Substitutions in a nanobody against a mycobacterial invasion-associated protein

The site on this invasion-associated protein from Mycobacteriaceae posed a mixed chemical problem. Built largely of loops, it placed exposed glycine backbone and aromatic rings among both acidic and basic side chains, so a binder had to cover nonpolar surface while accommodating charges of either sign. All structures and binding effects described here were predicted by computation, and none was measured.

Target sequence: MIRRAGSQMGVPYSWGGGSLQGPSKGVDSGANTVGFDCSGLVRYAFAGVGVLIPRFSGDQYNAGRHVPPAEAKRGDLIFYGPGGGQHVTLYLGNGQMLEASGSAGKVTVSPVRKAGMTPFVTRIIEY

Starting nanobody: QVQLQESGGGLVQAGGSLRLSCAVSGSFSSIIETDWYRQAPGKQRELVASLHHSGSTAYADSVKGRFTITRDNAKNTVYLQMNSLKPEDTAVYYCHADVSDRRRGGRRTDYWGQGTQVTVSS

Structure prediction before any mutation:
Amino acid sequence: MIRRAGSQMGVPYSWGGGSLQGPSKGVDSGANTVGFDCSGLVRYAFAGVGVLIPRFSGDQYNAGRHVPPAEAKRGDLIFYGPGGGQHVTLYLGNGQMLEASGSAGKVTVSPVRKAGMTPFVTRIIEY
Amino acid sequence: QVQLQESGGGLVQAGGSLRLSCAVSGSFSSIIETDWYRQAPGKQRELVASLHHSGSTAYADSVKGRFTITRDNAKNTVYLQMNSLKPEDTAVYYCHADVSDRRRGGRRTDYWGQGTQVTVSS
């Protein structure tokens, strides 16, 4: 699933964008942009391995096992804001994460940010 | 604020059909996705079907080919057509919406309905 999400590098950020089949038009500010928002990207990634997770990042936070950030593994989801409702990323290991970033305007790889992170990461797939 | 009202639940024999409805009302900018979840006694709530505003749909493996999610834009209503029902489909079914709300600075909010009971007898 990480390779599937990584294939979307450079795809524009779009508020409300992203379907299980790929980038889509969003809503409101994203209505004219084909792309992904944060939770749409990770949902697209998990669909590639037959796992269906919720569309809203706050529900994604509670869709798996809560793991301390120090124990995070490649494939875990990293969340930001109260209840995980502001942002979600896909941990790549080695302090790096894949995200559809509103500030970068696109799907990109970033160093893991600690500010605003939820107390846990979420593990959807046990391995 | 948004209200979701489910209807159409009830008791049905195995092999039967039901159509659940979710009427969406209230004040919102846009709905990003509408979903159906279910929760059986003693089990965790599971995602059953989803309909993204782009028209893209998805289904849990346990219901693929039997359940269909659709939307009537004129009525602001989303439906779950449930065919070939099994006792294992017995649960409370919840409507859920992921909503963009301009009044909250473009903030993302979700809403849940109260749920409707579906009971499938053998």

Residues were numbered sequentially along each chain, not by an antibody scheme. Each step altered the nanobody and was compared with the template, the best design up to that point.

Step 1. R108Y replaced a CDR3 arginine that lay against target W15 and F56, formed a salt bridge with D37, hydrogen-bonded to S39 and sat near the like-charged R55. The modelled interface deteriorated. Tyrosine kept the aromatic packing and hydrogen-bonded to D37 and R55, but this apparently did not make up for the lost charge pair.

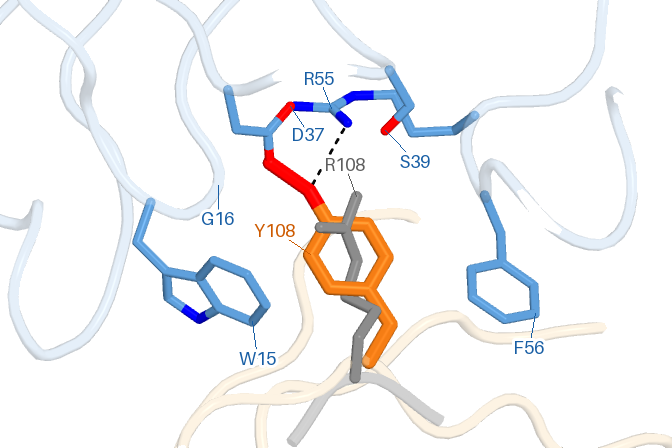
R108Y beside target W15, D37, R55 and F56, with the old side chain gray, the new one orange and target residues blue. Throughout, dashed lines are the polar contacts of just the one model drawn; a bond that most other predictions lack is treated as absent in the text.

Step 2. D110S changed a CDR3 aspartate that rested on target F56, close to the acidic D59. The modelled interface improved, and D110S entered the template. Serine retained the F56 contact and hydrogen-bonded to D59, probably turning a repulsion into an attraction.

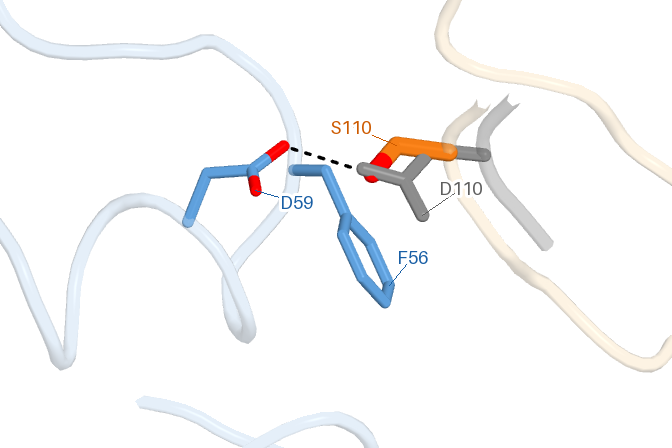
D110S with target F56 and D59.

Step 3. R108L put leucine in place of the arginine that spanned target W15, F56, D37 and S39. A large deterioration of the modelled interface followed. Leucine still touched the rings but made no polar contacts, suggesting that nonpolar packing alone was insufficient beside D37.

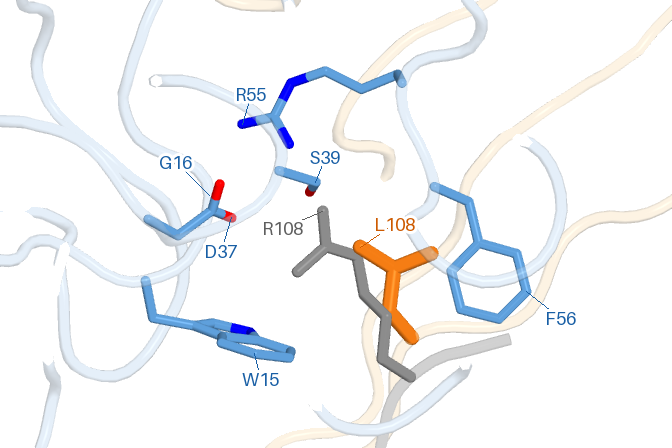
R108L with target W15, D37, S39 and F56.

Step 4. R108Y was applied again, now alongside S110, exchanging the arginine paired with target D37. The modelled interface deteriorated, though less than with leucine. Tyrosine again packed on W15 and F56 and hydrogen-bonded to D37 and R55, while binder I32, A58 and D98 lost some packing. A neutral hydrogen bond seemed only a partial replacement for the salt bridge.

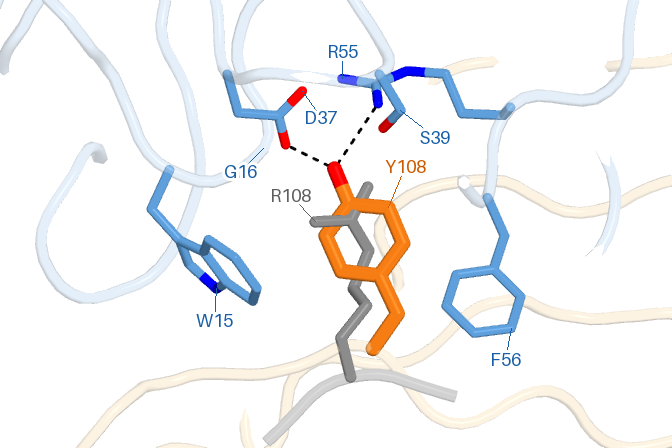
R108Y with target W15, D37, R55 and F56.

Step 5. D98N converted a CDR3 aspartate lying on target F56 into its amide. This improved the modelled interface and was carried forward. Asparagine touched both R55 and F56, and binder R108 traded its hydrogen bond with target S39 for one with Y13. Removing negative charge was a plausible cause, since D98 had approached target D59 in several earlier models.

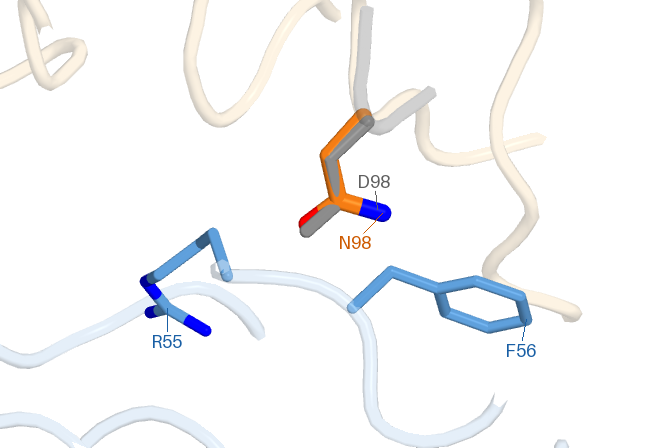
D98N with target R55 and F56.

Step 6. E33T shortened a CDR1 glutamate that formed a salt bridge with target R43 and contacted R55. The modelled interface deteriorated. Threonine still touched R55 but no longer engaged R43, and the missing charge pair was the likeliest explanation.

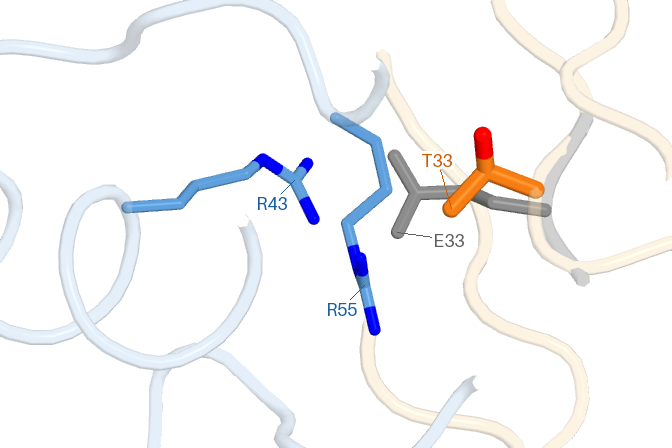
E33T with target R43 and R55.

Step 7. H52Y+S100L altered a CDR2 histidine hydrogen-bonded to the backbone of target G16 and G18, and a CDR3 serine hydrogen-bonded to target W15 and D28. The modelled interface deteriorated sharply, and no reliable binding pose emerged. Tyrosine may have crowded the glycine-rich loop, and leucine could not supply serine's hydrogen bonds, but the effects could not be separated.

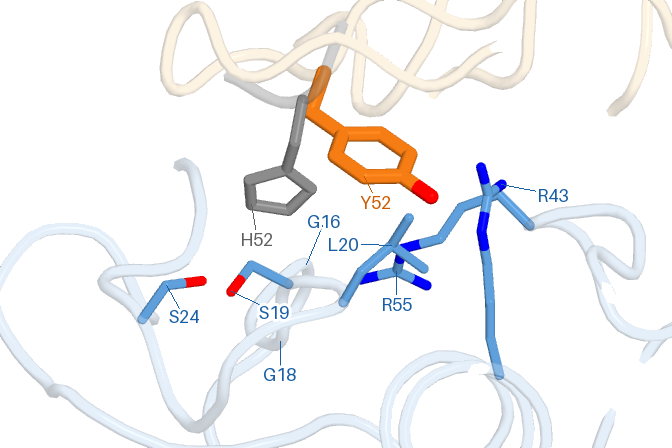
H52Y with target G16, G18, S19 and neighbouring residues.

Step 8. I32V+S56M changed a CDR1 isoleucine that contacted target G16, V27 and R55, and a CDR2 serine hydrogen-bonded to target S19. The result was a marked deterioration of the modelled interface. Valine reached only G16, and methionine touched S19 without hydrogen bonding. Either loss, or both, could have been responsible.

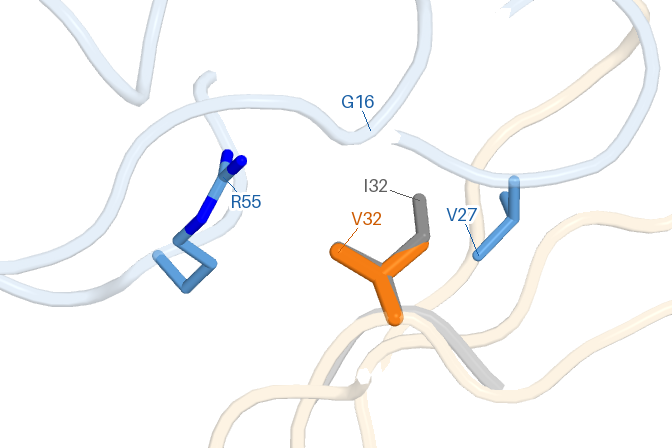
I32V with target G16, V27 and R55.

Step 9. S110R introduced arginine where serine rested on target F56 and hydrogen-bonded to D59. The modelled interface deteriorated greatly. Arginine did form a salt bridge with D59 and kept the F56 contact, but the hydrogen bonds from binder S56 to target S19 and from binder R108 to target Y13 disappeared. The long side chain may have shifted the nanobody at a cost exceeding the benefit of the new charge pair.

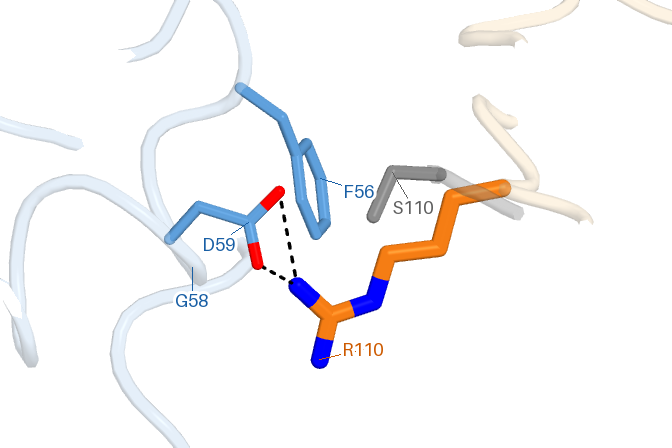
S110R with target F56, G58 and D59.

Step 10. S56D+R107Y replaced the serine hydrogen-bonded to target S19 and a CDR3 arginine that only grazed target W15. The modelled interface improved, and both substitutions joined the template. Aspartate preserved the hydrogen bond and added packing against S19 and Q21, whereas tyrosine remained peripheral. The visible gain lay at position 56, but neither substitution was tested alone, so the credit stayed with the pair.

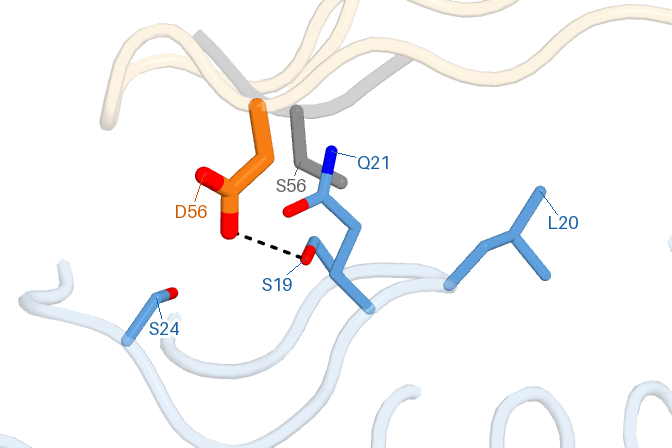
S56D with target S19, L20, Q21 and S24.

Step 11. I32W exchanged the isoleucine seated against target G16 and V27 for tryptophan. The modelled interface deteriorated severely, leaving no dependable pose. The indole ring was probably too large for the space between these loop residues.

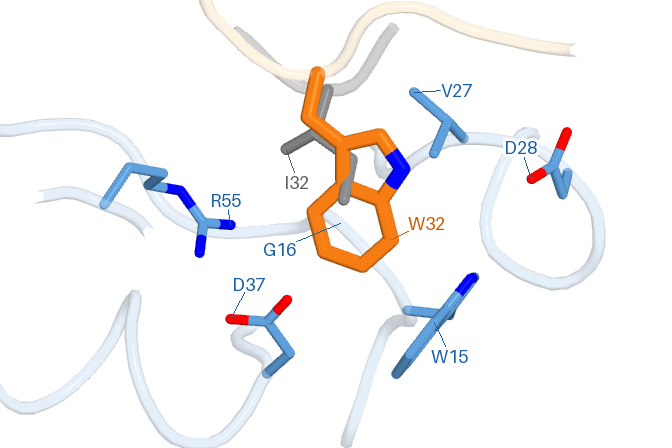
I32W with target W15, G16, V27 and neighbouring residues.

Step 12. T109S removed a methyl group from a CDR3 threonine in marginal contact with target F56. The modelled interface was essentially unchanged, and the template kept threonine. Serine was equally peripheral, so the methyl group appeared to contribute little.

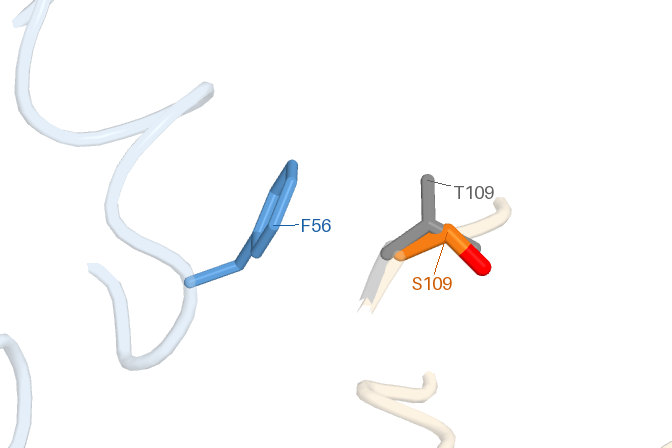
T109S with target F56.

Step 13. I31V trimmed a CDR1 isoleucine that scarcely reached target V27. The modelled interface held steady, and the substitution was not adopted. Valine likewise only brushed V27, consistent with a position at the rim.

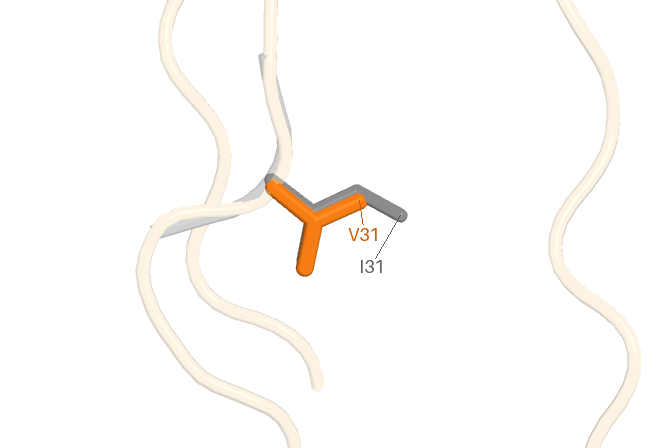
I31V, with no target residue close enough to be drawn.

Step 14. S100T added a methyl group to the serine hydrogen-bonded to target W15 and D28. The modelled interface showed no clear change, so serine stayed. Threonine kept the bond to D28 but only packed on W15. Binder R102 gained a salt bridge with target D28 while binder R108 lost its bond to target Y13, and these shifts may have cancelled.

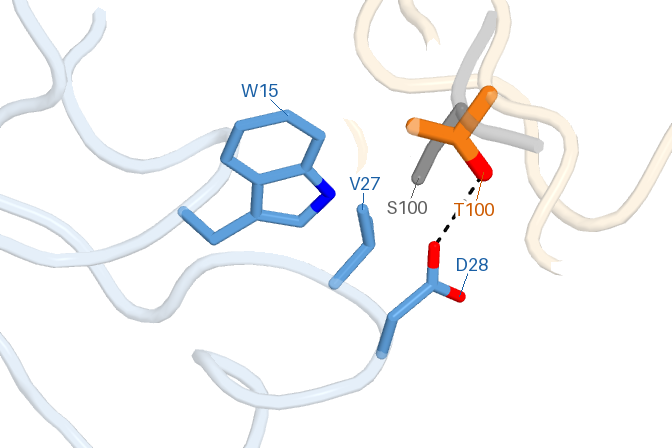
S100T with target W15, V27 and D28.

Step 15. S110T added a methyl group to the serine that met target F56 and D59. The modelled interface deteriorated steeply. Threonine stayed on F56 but lost the hydrogen bond to D59, and a salt bridge between binder D35 and target R43 also vanished. As with arginine, extra bulk seemed poorly accommodated, and the branch may have turned the hydroxyl away from D59.

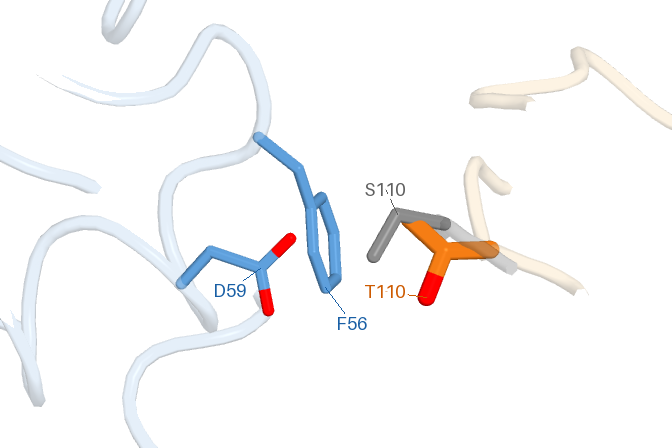
S110T with target F56 and D59.

Step 16. I32N placed a polar amide where isoleucine contacted target G16 and V27. The modelled interface deteriorated heavily, and no pose could be assigned with confidence. Because asparagine is close to isoleucine in size, this suggested that the position required nonpolar character as well as fit.

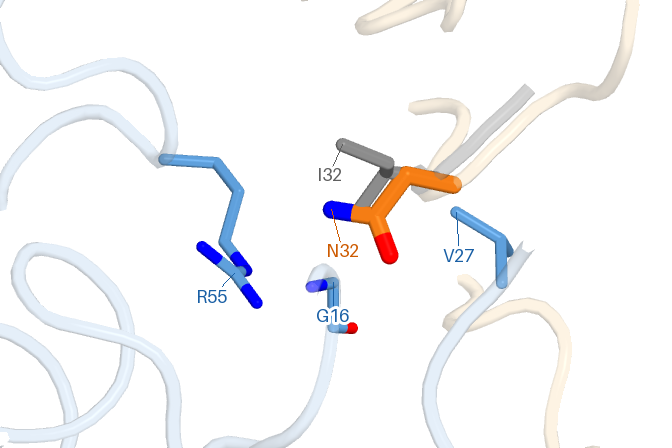
I32N with target G16, V27 and R55.

Step 17. H53E replaced a CDR2 histidine that lay against target V27. The modelled interface remained about the same, and histidine was retained. Glutamate made the same contact, implying that the imidazole ring was not specifically needed.

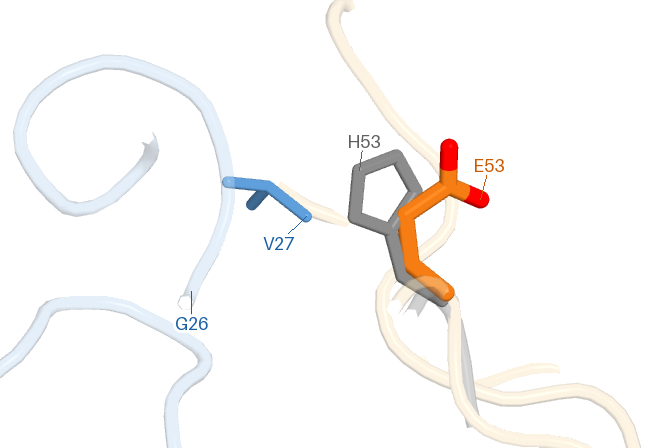
H53E with target G26 and V27.

The best design was the template from step 10, carrying S56D+D98N+R107Y+D110S. Its interface was predicted with confidence and was greatly improved over that of the starting model.

Final nanobody: QVQLQESGGGLVQAGGSLRLSCAVSGSFSSIIETDWYRQAPGKQRELVASLHHSGDTAYADSVKGRFTITRDNAKNTVYLQMNSLKPEDTAVYYCHANVSDRRRGGYRTSYWGQGTQVTVSS

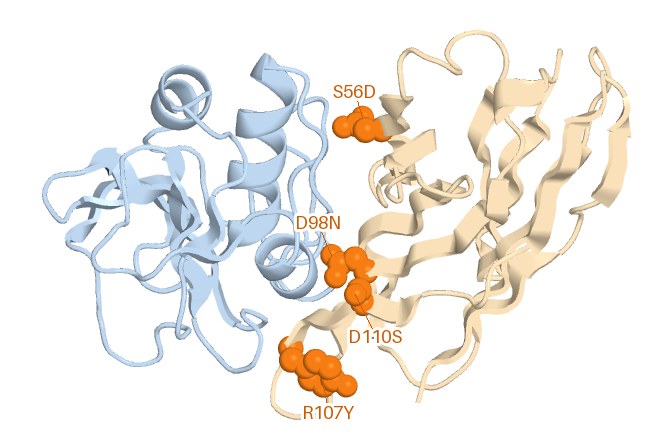
The final complex, with the target pale blue, the binder pale orange and side chains that differ from the start as orange spheres.

The predictions favored a binder that matched charges locally and respected tight spaces. At binder position 108 they preferred arginine, which covered target W15 and F56 while pairing with D37, and at 33 glutamate, which joined binder D35 in pairing with target R43. Near target F56 and D59 they favored neutral polar residues, asparagine at 98 and serine at 110. Position 32 was best served by isoleucine, a medium-sized nonpolar side chain against target G16 and V27.

The favored design also kept histidine at 52 against the target's glycine-rich loop and aspartate at 56 beside target S19 and Q21, although both were varied only in pairs. A small hydroxyl-bearing residue at 100 suited target D28, and positions 31, 53 and 109 tolerated the substitutions tried. The predictions argued against removing the charges at 33 or 108, placing an acid near target D59, enlarging residue 110 even to gain a salt bridge, and putting a bulky or polar side chain at 32.